# Editing a minibinder against ribonuclease VapC

The target is ribonuclease VapC from Planctomycetaceae.

Target sequence: MATSGAYLLDTNILVHLIRRSIVGVAIESQFGLASSLNRCVISVVTVGEMYALAKKLNWGGTRQSNLAQLLGQVVWVDISHPDILAAYGDLDDVSSRSGRTMGKNDVWIAATAKVSGATLLTTDGDFDHLHVSHLNRIRIDSRSGQPLP

Starting binder sequence: MEKKRLFSLPPGRAVVLKDGKISDFYEFSDDEEELKEFYKKVKEKFKGEEIEVNVNVKGENLVIKLEKQ

Structure prediction before any mutation:
């Protein structure tokens, strides 16, 4: 059975995994993430968001340790690469022409998905207008942890 | 413009790009035999293909482009 490709994890997915919510456990089980975090990627933008959230949510030592362990296992994708920069401009333009205003960090995440070819796991609908034409994503129901169509 | 790397990898980790997209992940120790075996596995799997290998060897991030013959 082929298991090529990689998952790009957005901020909300990481929060679920670190909190070990019912949703997080479901995601981990469905995608085999417990044994494959070293085949997952995140944007450095998401790293920054996680540090900000940890402070905002006043995470204690256990969750900070879980965050550090997770960040040490996943592969980080930088944003200064010329292909990422170009994709940012392209995807921002595509979104604007579609009548969609994306958050700036979401545009960086979309550019990372497009350039890397990784499948974006997200609980947000903010990437729906870019799927399948520009990137591949799996939208996760934030209540059940099950993939949405 | 200076080349920028796409990944920030821990030591002993590698990501192979094929056609600019993530294709494979590798992990190896500091052992020279494991490093040689890593290069052998990549060369055999991607024989005749153009790939980019992003790897951290003993703390040094390297970007290695393998051209087809």
């Amino acid at each position: 059975m082929a298991t090529s490709g990689a998952y790009l994890l957005d901020t909300n997915i990481l929060v679920h995994l670190i909190r070990r919510s019912i949703v997080g456990v479901a995601i981990e089980s469905q995608f085999g993430l417990a044994s494959s975090l070293n085949r997952c990627v995140i944007s450095v933008v998401t790293v920054g968001e996680m540090y900000a959230l940890a402070k905002k949510l006043n995470w204690g030592g256990t969750r900070q340790s879980n965050l550090a362990q997770l960040l040490g296992q996943v592969v980080w994708v930088d944003i200064s690469h010329p292909d990422i920069l170009a994709a940012y401009g392209d995807l921002d333009d595509v979104s604007s022409r579609s009548g969609r205003t994306m958050g700036k960090n979401d545009v960086w995440i979309a550019a990372t998905a497009k350039v890397s070819g990784a499948t974006l796991l997200t609980t947000d609908g903010d990437f729906d207008h870019l799927h399948v034409s520009h990137l591949n994503r799996i939208r996760i129901d934030s209540r059940s942890g099950q993939p949405l169509p | 413009m200076e080349k920028k790397r796409l990944f920030s990898l821990p030591p002993g980790r590698a990501v192979v790009l094929k056609d600019g997209k993530i294709s494979d992940f590798y992990e190896f120790s500091d052992d020279e035999e494991e490093l040689k075996e890593f290069y052998k596995k990549v060369k055999e799997k991607f024989k005749g293909e153009e790939i980019e290998v992003n790897v951290n060897v003993k703390g040094e991030n390297l970007v290695i482009k393998l051209e087809k013959q």

Every structure and outcome here is a computed view of the interface, not a laboratory measurement.

## Round 1: K21S and F25Q

Do K21S and F25Q improve, impair or maintain binding relative to the starting design, the initial baseline?

Prediction: They likely impair it severely. On the binder's second strand, K21 hydrogen-bonds to the backbone of target K114 and V115, while F25 rests against target A6, R39, V41 and V75. The variant has no reliable placement. Serine probably lacks lysine's reach and glutamine the ring's nonpolar surface, but their effects cannot be separated.

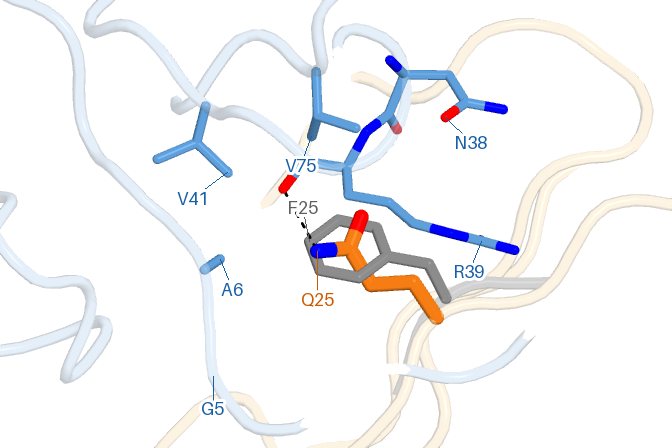
F25Q beside target A6, R39, V41 and V75, with the old side chain gray, the new one orange and target residues blue. Throughout, dashed lines are the polar contacts of just the one model drawn; only those that persist from model to model count as bonds in the text.

## Round 2: S8W and I22H

Would you expect S8W and I22H to loosen the binder's hold?

Prediction: Yes, the modelled hold loosens. Binder loop residue 8 keeps its backbone hydrogen bond to target W76 but loses serine's bond to D78. On the second strand, H22 retains isoleucine's backbone bond to target S116 and adds contacts with G5, G117 and A118. Elsewhere, despite some gains, binder V15 leaves target V75 and K21 loses its bond to target V115. New contacts evidently need not mean a better fit.

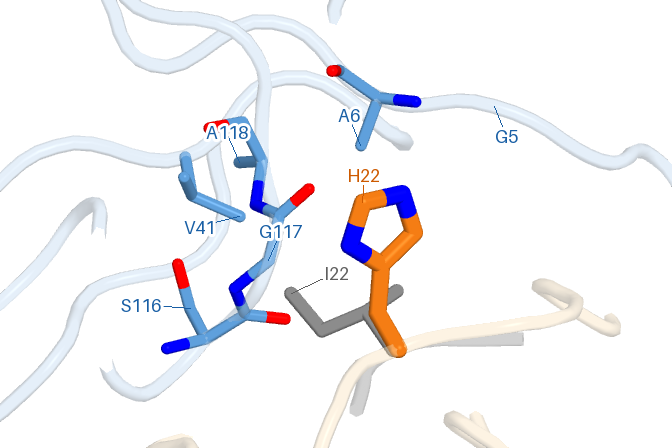
I22H with target G5, A6, S116, G117 and A118.

## Round 3: L6K and F25W

Do L6K and F25W leave the target bound more firmly than the baseline does?

Prediction: No, it is expected to be bound far less firmly. Binder loop residue L6 normally lies against target V77, H81 and I84, and the variant finds no dependable position. Lysine may suit that partly nonpolar patch poorly, or tryptophan may be too bulky for the site F25 occupies.

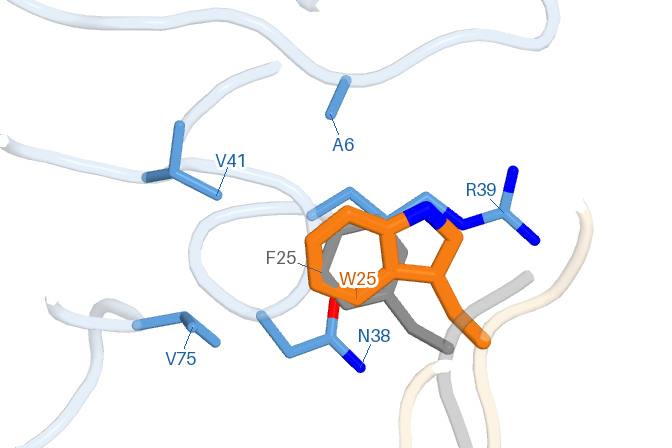
F25W with target A6, N38, R39, V41 and V75.

## Round 4: G20L, K21T and S23L

Is binding gained or reduced with G20L, K21T and S23L?

Prediction: Computed binding is reduced. Binder loop residue L20 meets target H81, D83 and V115, where glycine only grazed V115. However, T21 loses lysine's bonds to the target backbone, and binder residue 23 makes no lasting contact either way. Binder L6 and F25 also lose target I84 and V75, respectively. The added packing apparently fails to offset these losses.

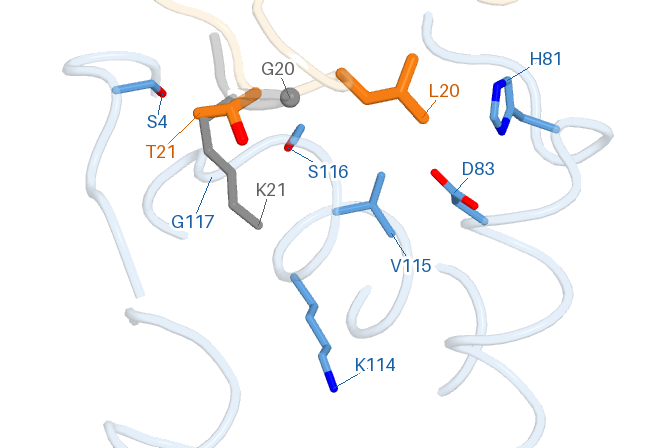
K21T and G20L with target H81, D83, K114 and V115.

## Round 5: K21H, I22M and S23G

Could K21H, I22M and S23G cost the binder some of its grip?

Prediction: Yes, the predicted grip loosens greatly. In the baseline, binder K21 and I22 fasten the second strand to the backbone of target K114 through S116. The variant yields no trustworthy complex. Histidine's shorter reach, methionine's different shape and glycine's flexibility could each unsettle this strand.

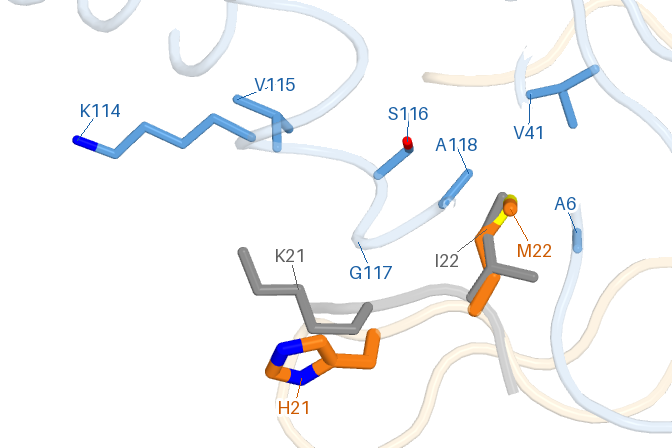
I22M and K21H with target A6, K114, V115 and S116.

## Round 6: E2L, L6E and S8P

What would you expect if the binder carried E2L, L6E and S8P?

Prediction: Expect much weaker binding, with no clear bound arrangement. Binder E2 has no stable contact to lose, but L6 and S8 pair backbone to backbone with target D78 and W76. Proline cannot donate a backbone hydrogen bond, and glutamate brings negative charge near D78, so either may disrupt the pairing.

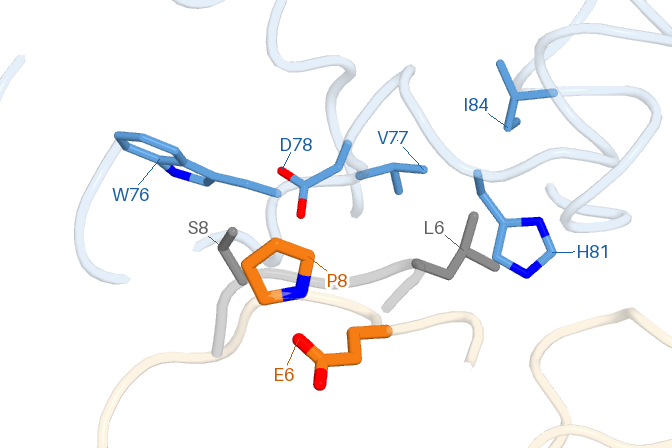
L6E and S8P with target W76, V77, D78 and H81, the variant overlaid on the earlier design's pose.

## Round 7: L6E, S8P and P10L

Are L6E, S8P and P10L likely to improve, impair or maintain binding?

Prediction: They likely impair it. The binder sits differently, with its loop no longer paired to target W76 and D78. E6 only brushes target Q69, and P8 lies against target S35. Binder residue 10 trades a faint contact with target G72 for one with Q73. The edits shared with round 6 again seem to be the likeliest cause.

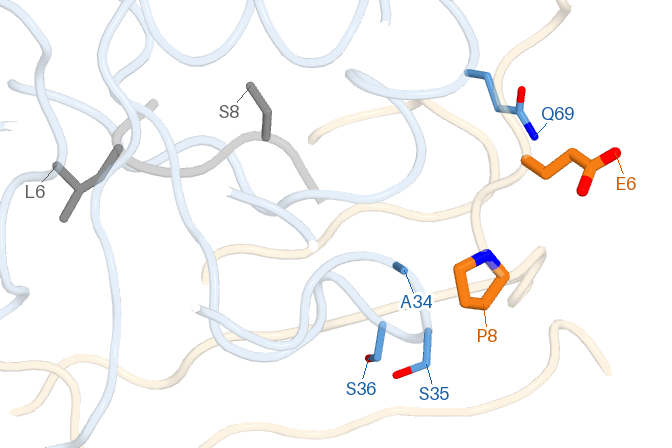
L6E and S8P with target A34, S35, S36 and Q69, the old binder overlaid on the new pose.

## Round 8: K21S and I22N

Would you expect K21S and I22N to loosen the hold on the target?

Prediction: Yes, the modelled hold loosens sharply, and the binder's position becomes uncertain. Serine is probably too short to reach the backbone of target K114 and V115, while asparagine puts a polar group where isoleucine nestles against target A6 and S116. Either edit could be responsible.

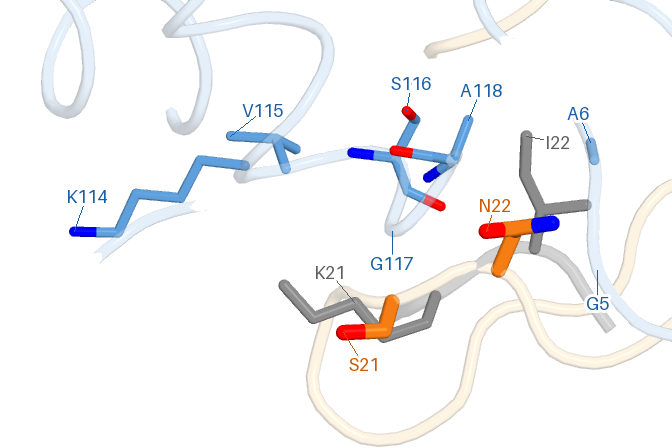
K21S and I22N with target A6, K114, V115 and S116.

## Round 9: K4E, L9P and I51V

Is the target held more firmly with K4E, L9P and I51V than with the baseline?

Prediction: Yes, it is predicted to be held more firmly. Binder loop residue 4 exchanges packing against target S80, H81 and P82 for a backbone hydrogen bond to H81. P9 keeps leucine's contact with target V75, and residue 51, on the third strand, stays out of the interface.

Nearby, binder F7 gains target V41 and S116, and P10 gains target V74, although F25 loses target V75. Proline may stiffen the loop in a useful shape, but no edit is tested alone. All three enter the baseline.

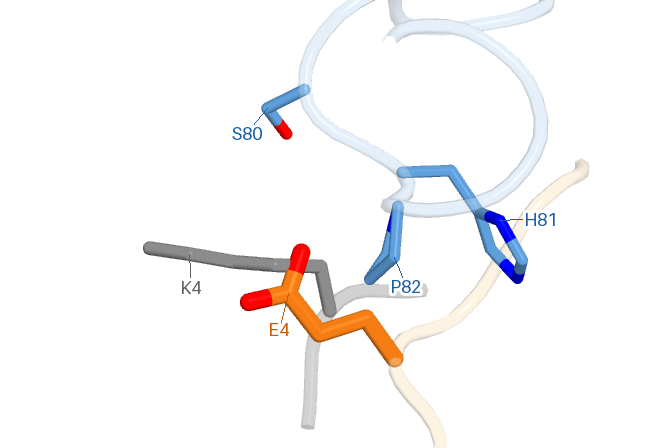
K4E with target S80, H81 and P82.

## Round 10: L6A and E27G

Is binding gained or reduced with L6A and E27G?

Prediction: Neither; computed binding is about the same, so the baseline stays. The binder's new alanine gives up target V77 and I84, but still touches H81 and makes a backbone bond to D78. G27, on the second strand, loses the hydrogen bond to target N38. Neither original side chain appears essential.

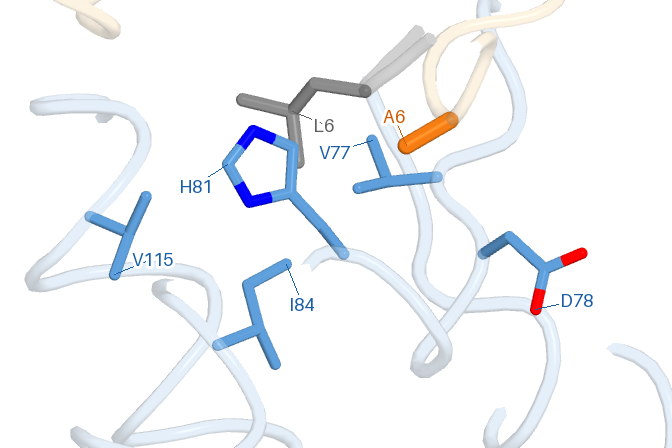
L6A with target V77, D78, H81 and I84.

## Round 11: S8I, P9M and E27Y

Could S8I, P9M and E27Y weaken the binder's grip?

Prediction: Yes, the expected grip is far looser. Binder I8 keeps the backbone bond to target W76 and adds packing against W76 and D78, while M9 still meets target V75. Y27 merely skims target N38 instead of bonding to it. The binder shifts, and its F7 loses target V41 and S116, perhaps because the loop loses the shape gained in round 9.

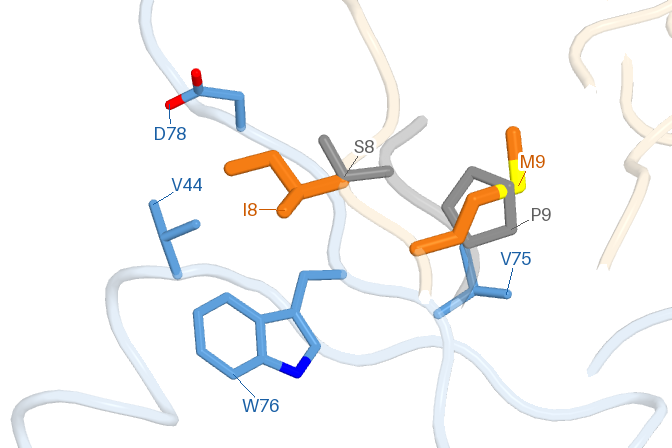
S8I and P9M with target V75, W76 and D78.

## Round 12: S8W and F25D

What would you expect from applying S8W and F25D?

Prediction: Expect far weaker binding. No convincing complex emerges. Aspartate replaces the ring that covers target A6, N38, R39 and V41 with a small charged group, which is probably costly to bury. S8W, at the residue paired with target W76, may contribute too.

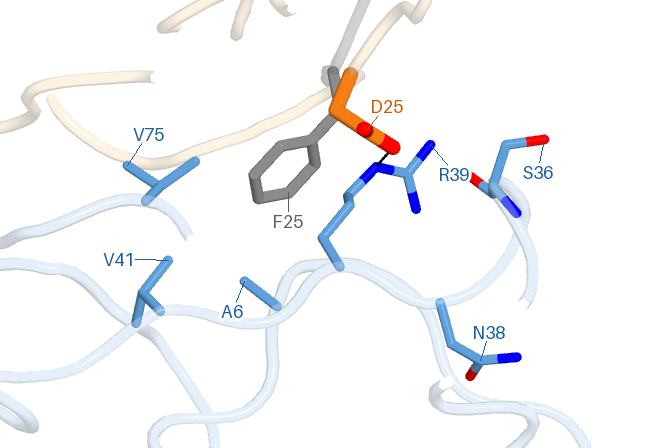
F25D with target A6, N38, R39 and V41.

## Round 13: L6E and R13I

Would you estimate that L6E and R13I improve, impair or maintain binding?

Prediction: They likely impair it greatly, leaving the binder without a settled position. R13, on the binder's first strand, hydrogen-bonds to target N38 and to the backbone of N38 and Q73. Isoleucine's side chain can make none of these bonds. L6E, which brings an acid near target D78, may share the blame.

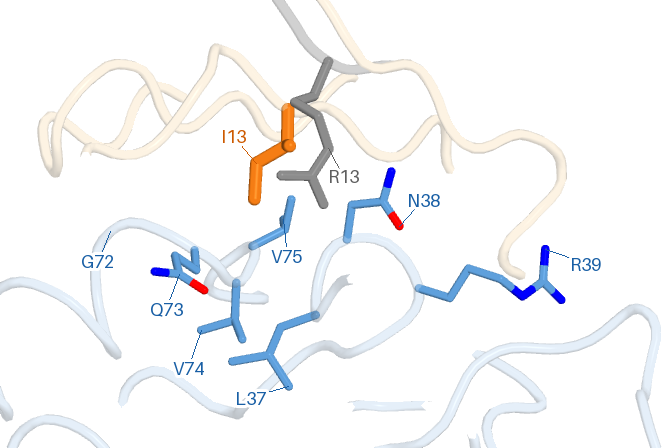
R13I with target N38, R39 and Q73.

## Round 14: L6A, P10A and R13F

Should L6A, P10A and R13F loosen the binder's hold?

Prediction: Yes, the predicted hold is much looser, and no placement is reliable. Since L6A is tolerated in round 10, suspicion falls on the other edits. Alanine removes the rigid proline ring that sits against target G72, V74 and V75, and phenylalanine cannot replace arginine's hydrogen bonds to target N38 and Q73.

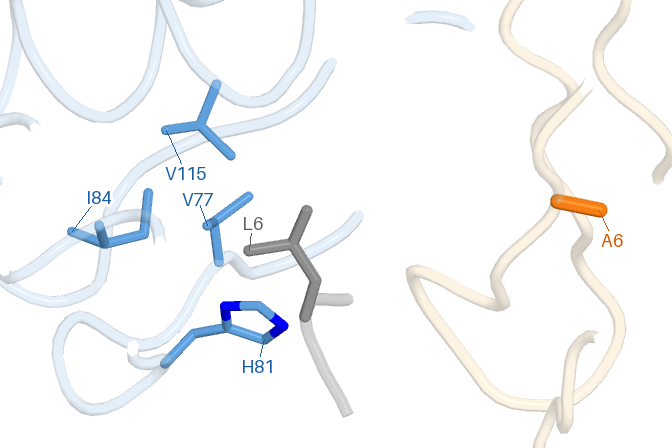
L6A with target V77, H81 and I84, the variant overlaid on the earlier design's pose.

## Round 15: L6R and F7Y

Do L6R and F7Y leave the target more firmly bound than the baseline does?

Prediction: Yes, the modelled binding is firmer. Binder R6 gives up target V77 and I84, but hydrogen-bonds to H81 while lying against it and pairs with the D78 backbone. Y7 keeps the ring's contacts with target V75, V77 and S116, though not V41. Arginine may suit the polar surface around target D78 and H81, but the gain could also come from tyrosine. Both edits are carried forward.

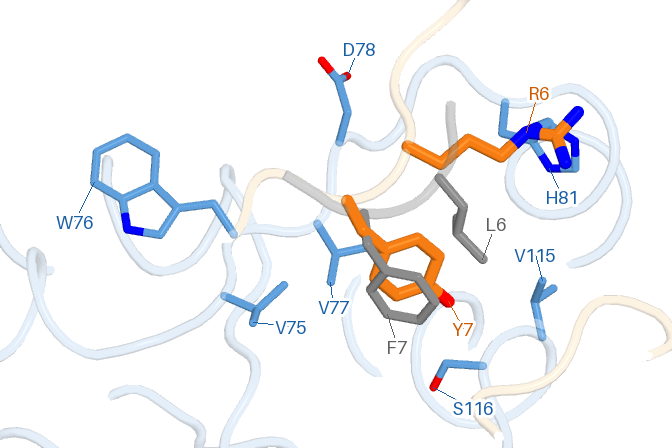
L6R and F7Y with target V75, V77, D78, H81 and S116.

## Round 16: R6A and V42I

Do R6A and V42I bring a gain or a reduction in binding?

Prediction: Neither; expected binding is roughly unchanged, and the baseline stands. Alanine loses the hydrogen bond to target H81 but still touches it and keeps the backbone bond to D78. Residue 42, in the binder's helix, has no persistent target contact before or after. This suggests that arginine's side-chain bond contributes little.

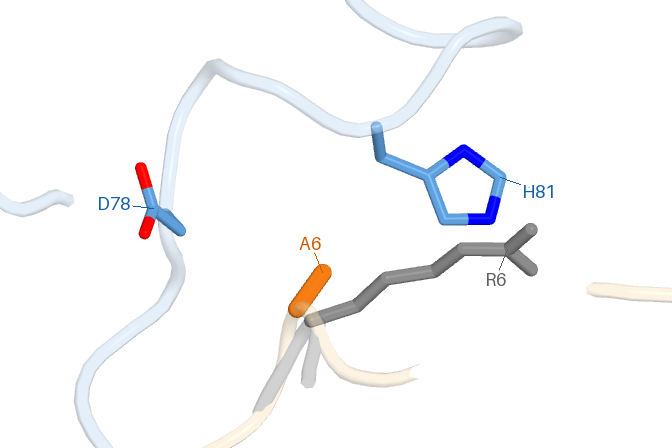
R6A with target D78 and H81.

## Round 17: R6F and V55E

Could R6F and V55E cost the binder some grip?

Prediction: No, the computed grip tightens. Binder F6 loses the hydrogen bond to target H81, but keeps the backbone pairing and spreads across target D78, S80, H81 and P82. Binder K3 gains a salt bridge with target D78, and F25 regains target V75.

Residue 55, on the binder's third strand, remains outside the interface. The ring's broad packing is therefore the likelier explanation, though an indirect effect of V55E is possible. Both edits join the baseline.

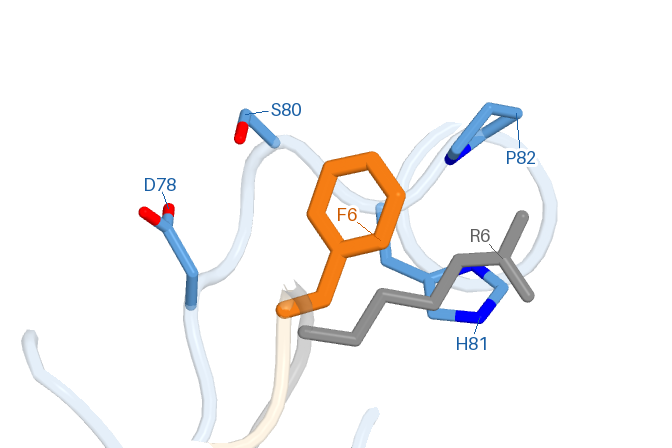
R6F with target D78, S80, H81 and P82.

## Round 18: P9W and I22S

What would you expect if P9W and I22S were introduced?

Prediction: Expect much weaker binding, with no dependable docking. Binder P9 has only a glancing contact with target V75, but bulky tryptophan could distort its loop. Serine removes most of the side chain that binder I22 sets against target A6 and S116, possibly also loosening the backbone bond there.

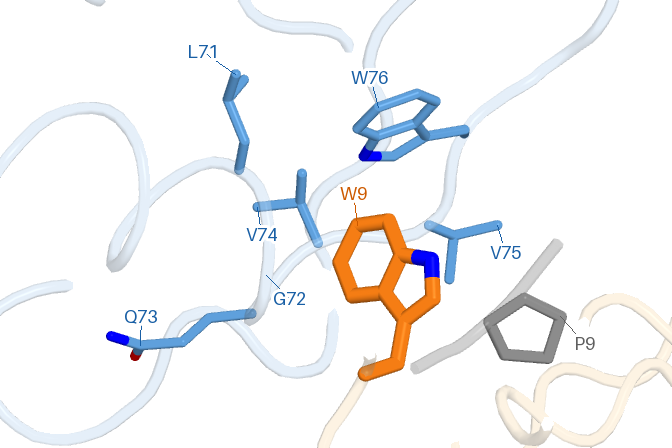
P9W with target V74, V75 and W76, the variant overlaid on the earlier design's pose.

## Round 19: F25E and E27D

Do F25E and E27D improve, impair or maintain binding?

Prediction: They likely impair it severely. Binder E25 touches target R39 and hydrogen-bonds to its backbone, but loses the ring's contacts with target A6, N38, V41 and V75. D27 preserves the bond to target N38, while binder R13 loses a bond to that residue. The lost nonpolar packing is the most plausible cause.

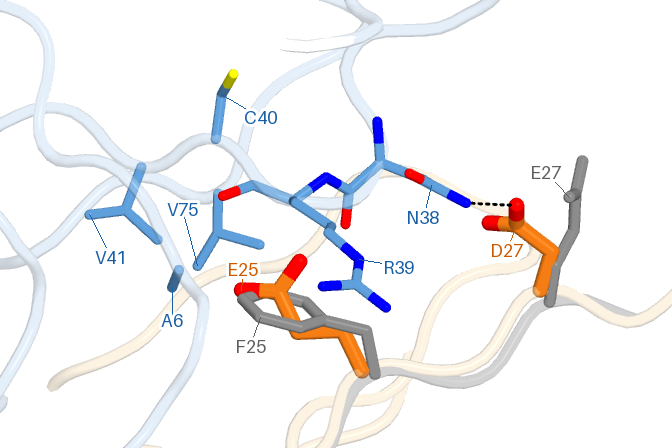
F25E and E27D with target A6, N38, R39, V41 and V75.

## The resulting design

The best design is the baseline from round 17, which is predicted to bind far better than the start and has a confidently modelled interface. It carries K4E, L6F, F7Y, L9P, I51V and V55E.

Final binder sequence: MEKERFYSPPPGRAVVLKDGKISDFYEFSDDEEELKEFYKKVKEKFKGEEVEVNENVKGENLVIKLEKQ

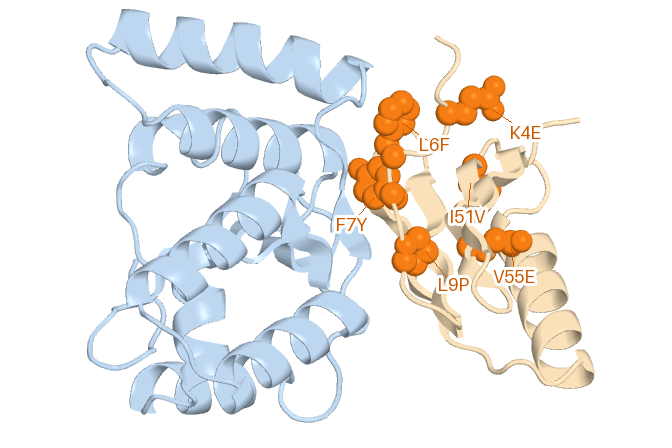
The whole final complex, with the target pale blue, the binder pale orange and side chains that differ from the start as orange spheres.

## What does this target want from a binder?

The predictions favor a binder loop running along target G72 to P82, with the backbones of binder residues 6 and 8 paired to target D78 and W76. Position 6 accepts leucine, alanine or arginine, but the best design places phenylalanine there, against target H81 and P82. Around it, binder Y7 covers target V75 and V77, prolines at 9 and 10 may hold the loop's shape, and K3 offers a positive charge to target D78.

On the binder's strands, the predictions favor long hydrogen-bond donors: R13 for target N38 and Q73, and K21 for the backbone of target K114. They also favor nonpolar I22 against target A6 and S116, and aromatic F25 over target A6, V41 and V75. Binder E27's bond to target N38 appears dispensable.

The predictions disfavor glutamate at binder position 6 and polar or acidic replacements at 22 and 25. Every variant that replaces binder S8, R13, K21, I22 or F25 fares worse. Because the edits always come in groups, this supports keeping those residues without establishing how much each contributes.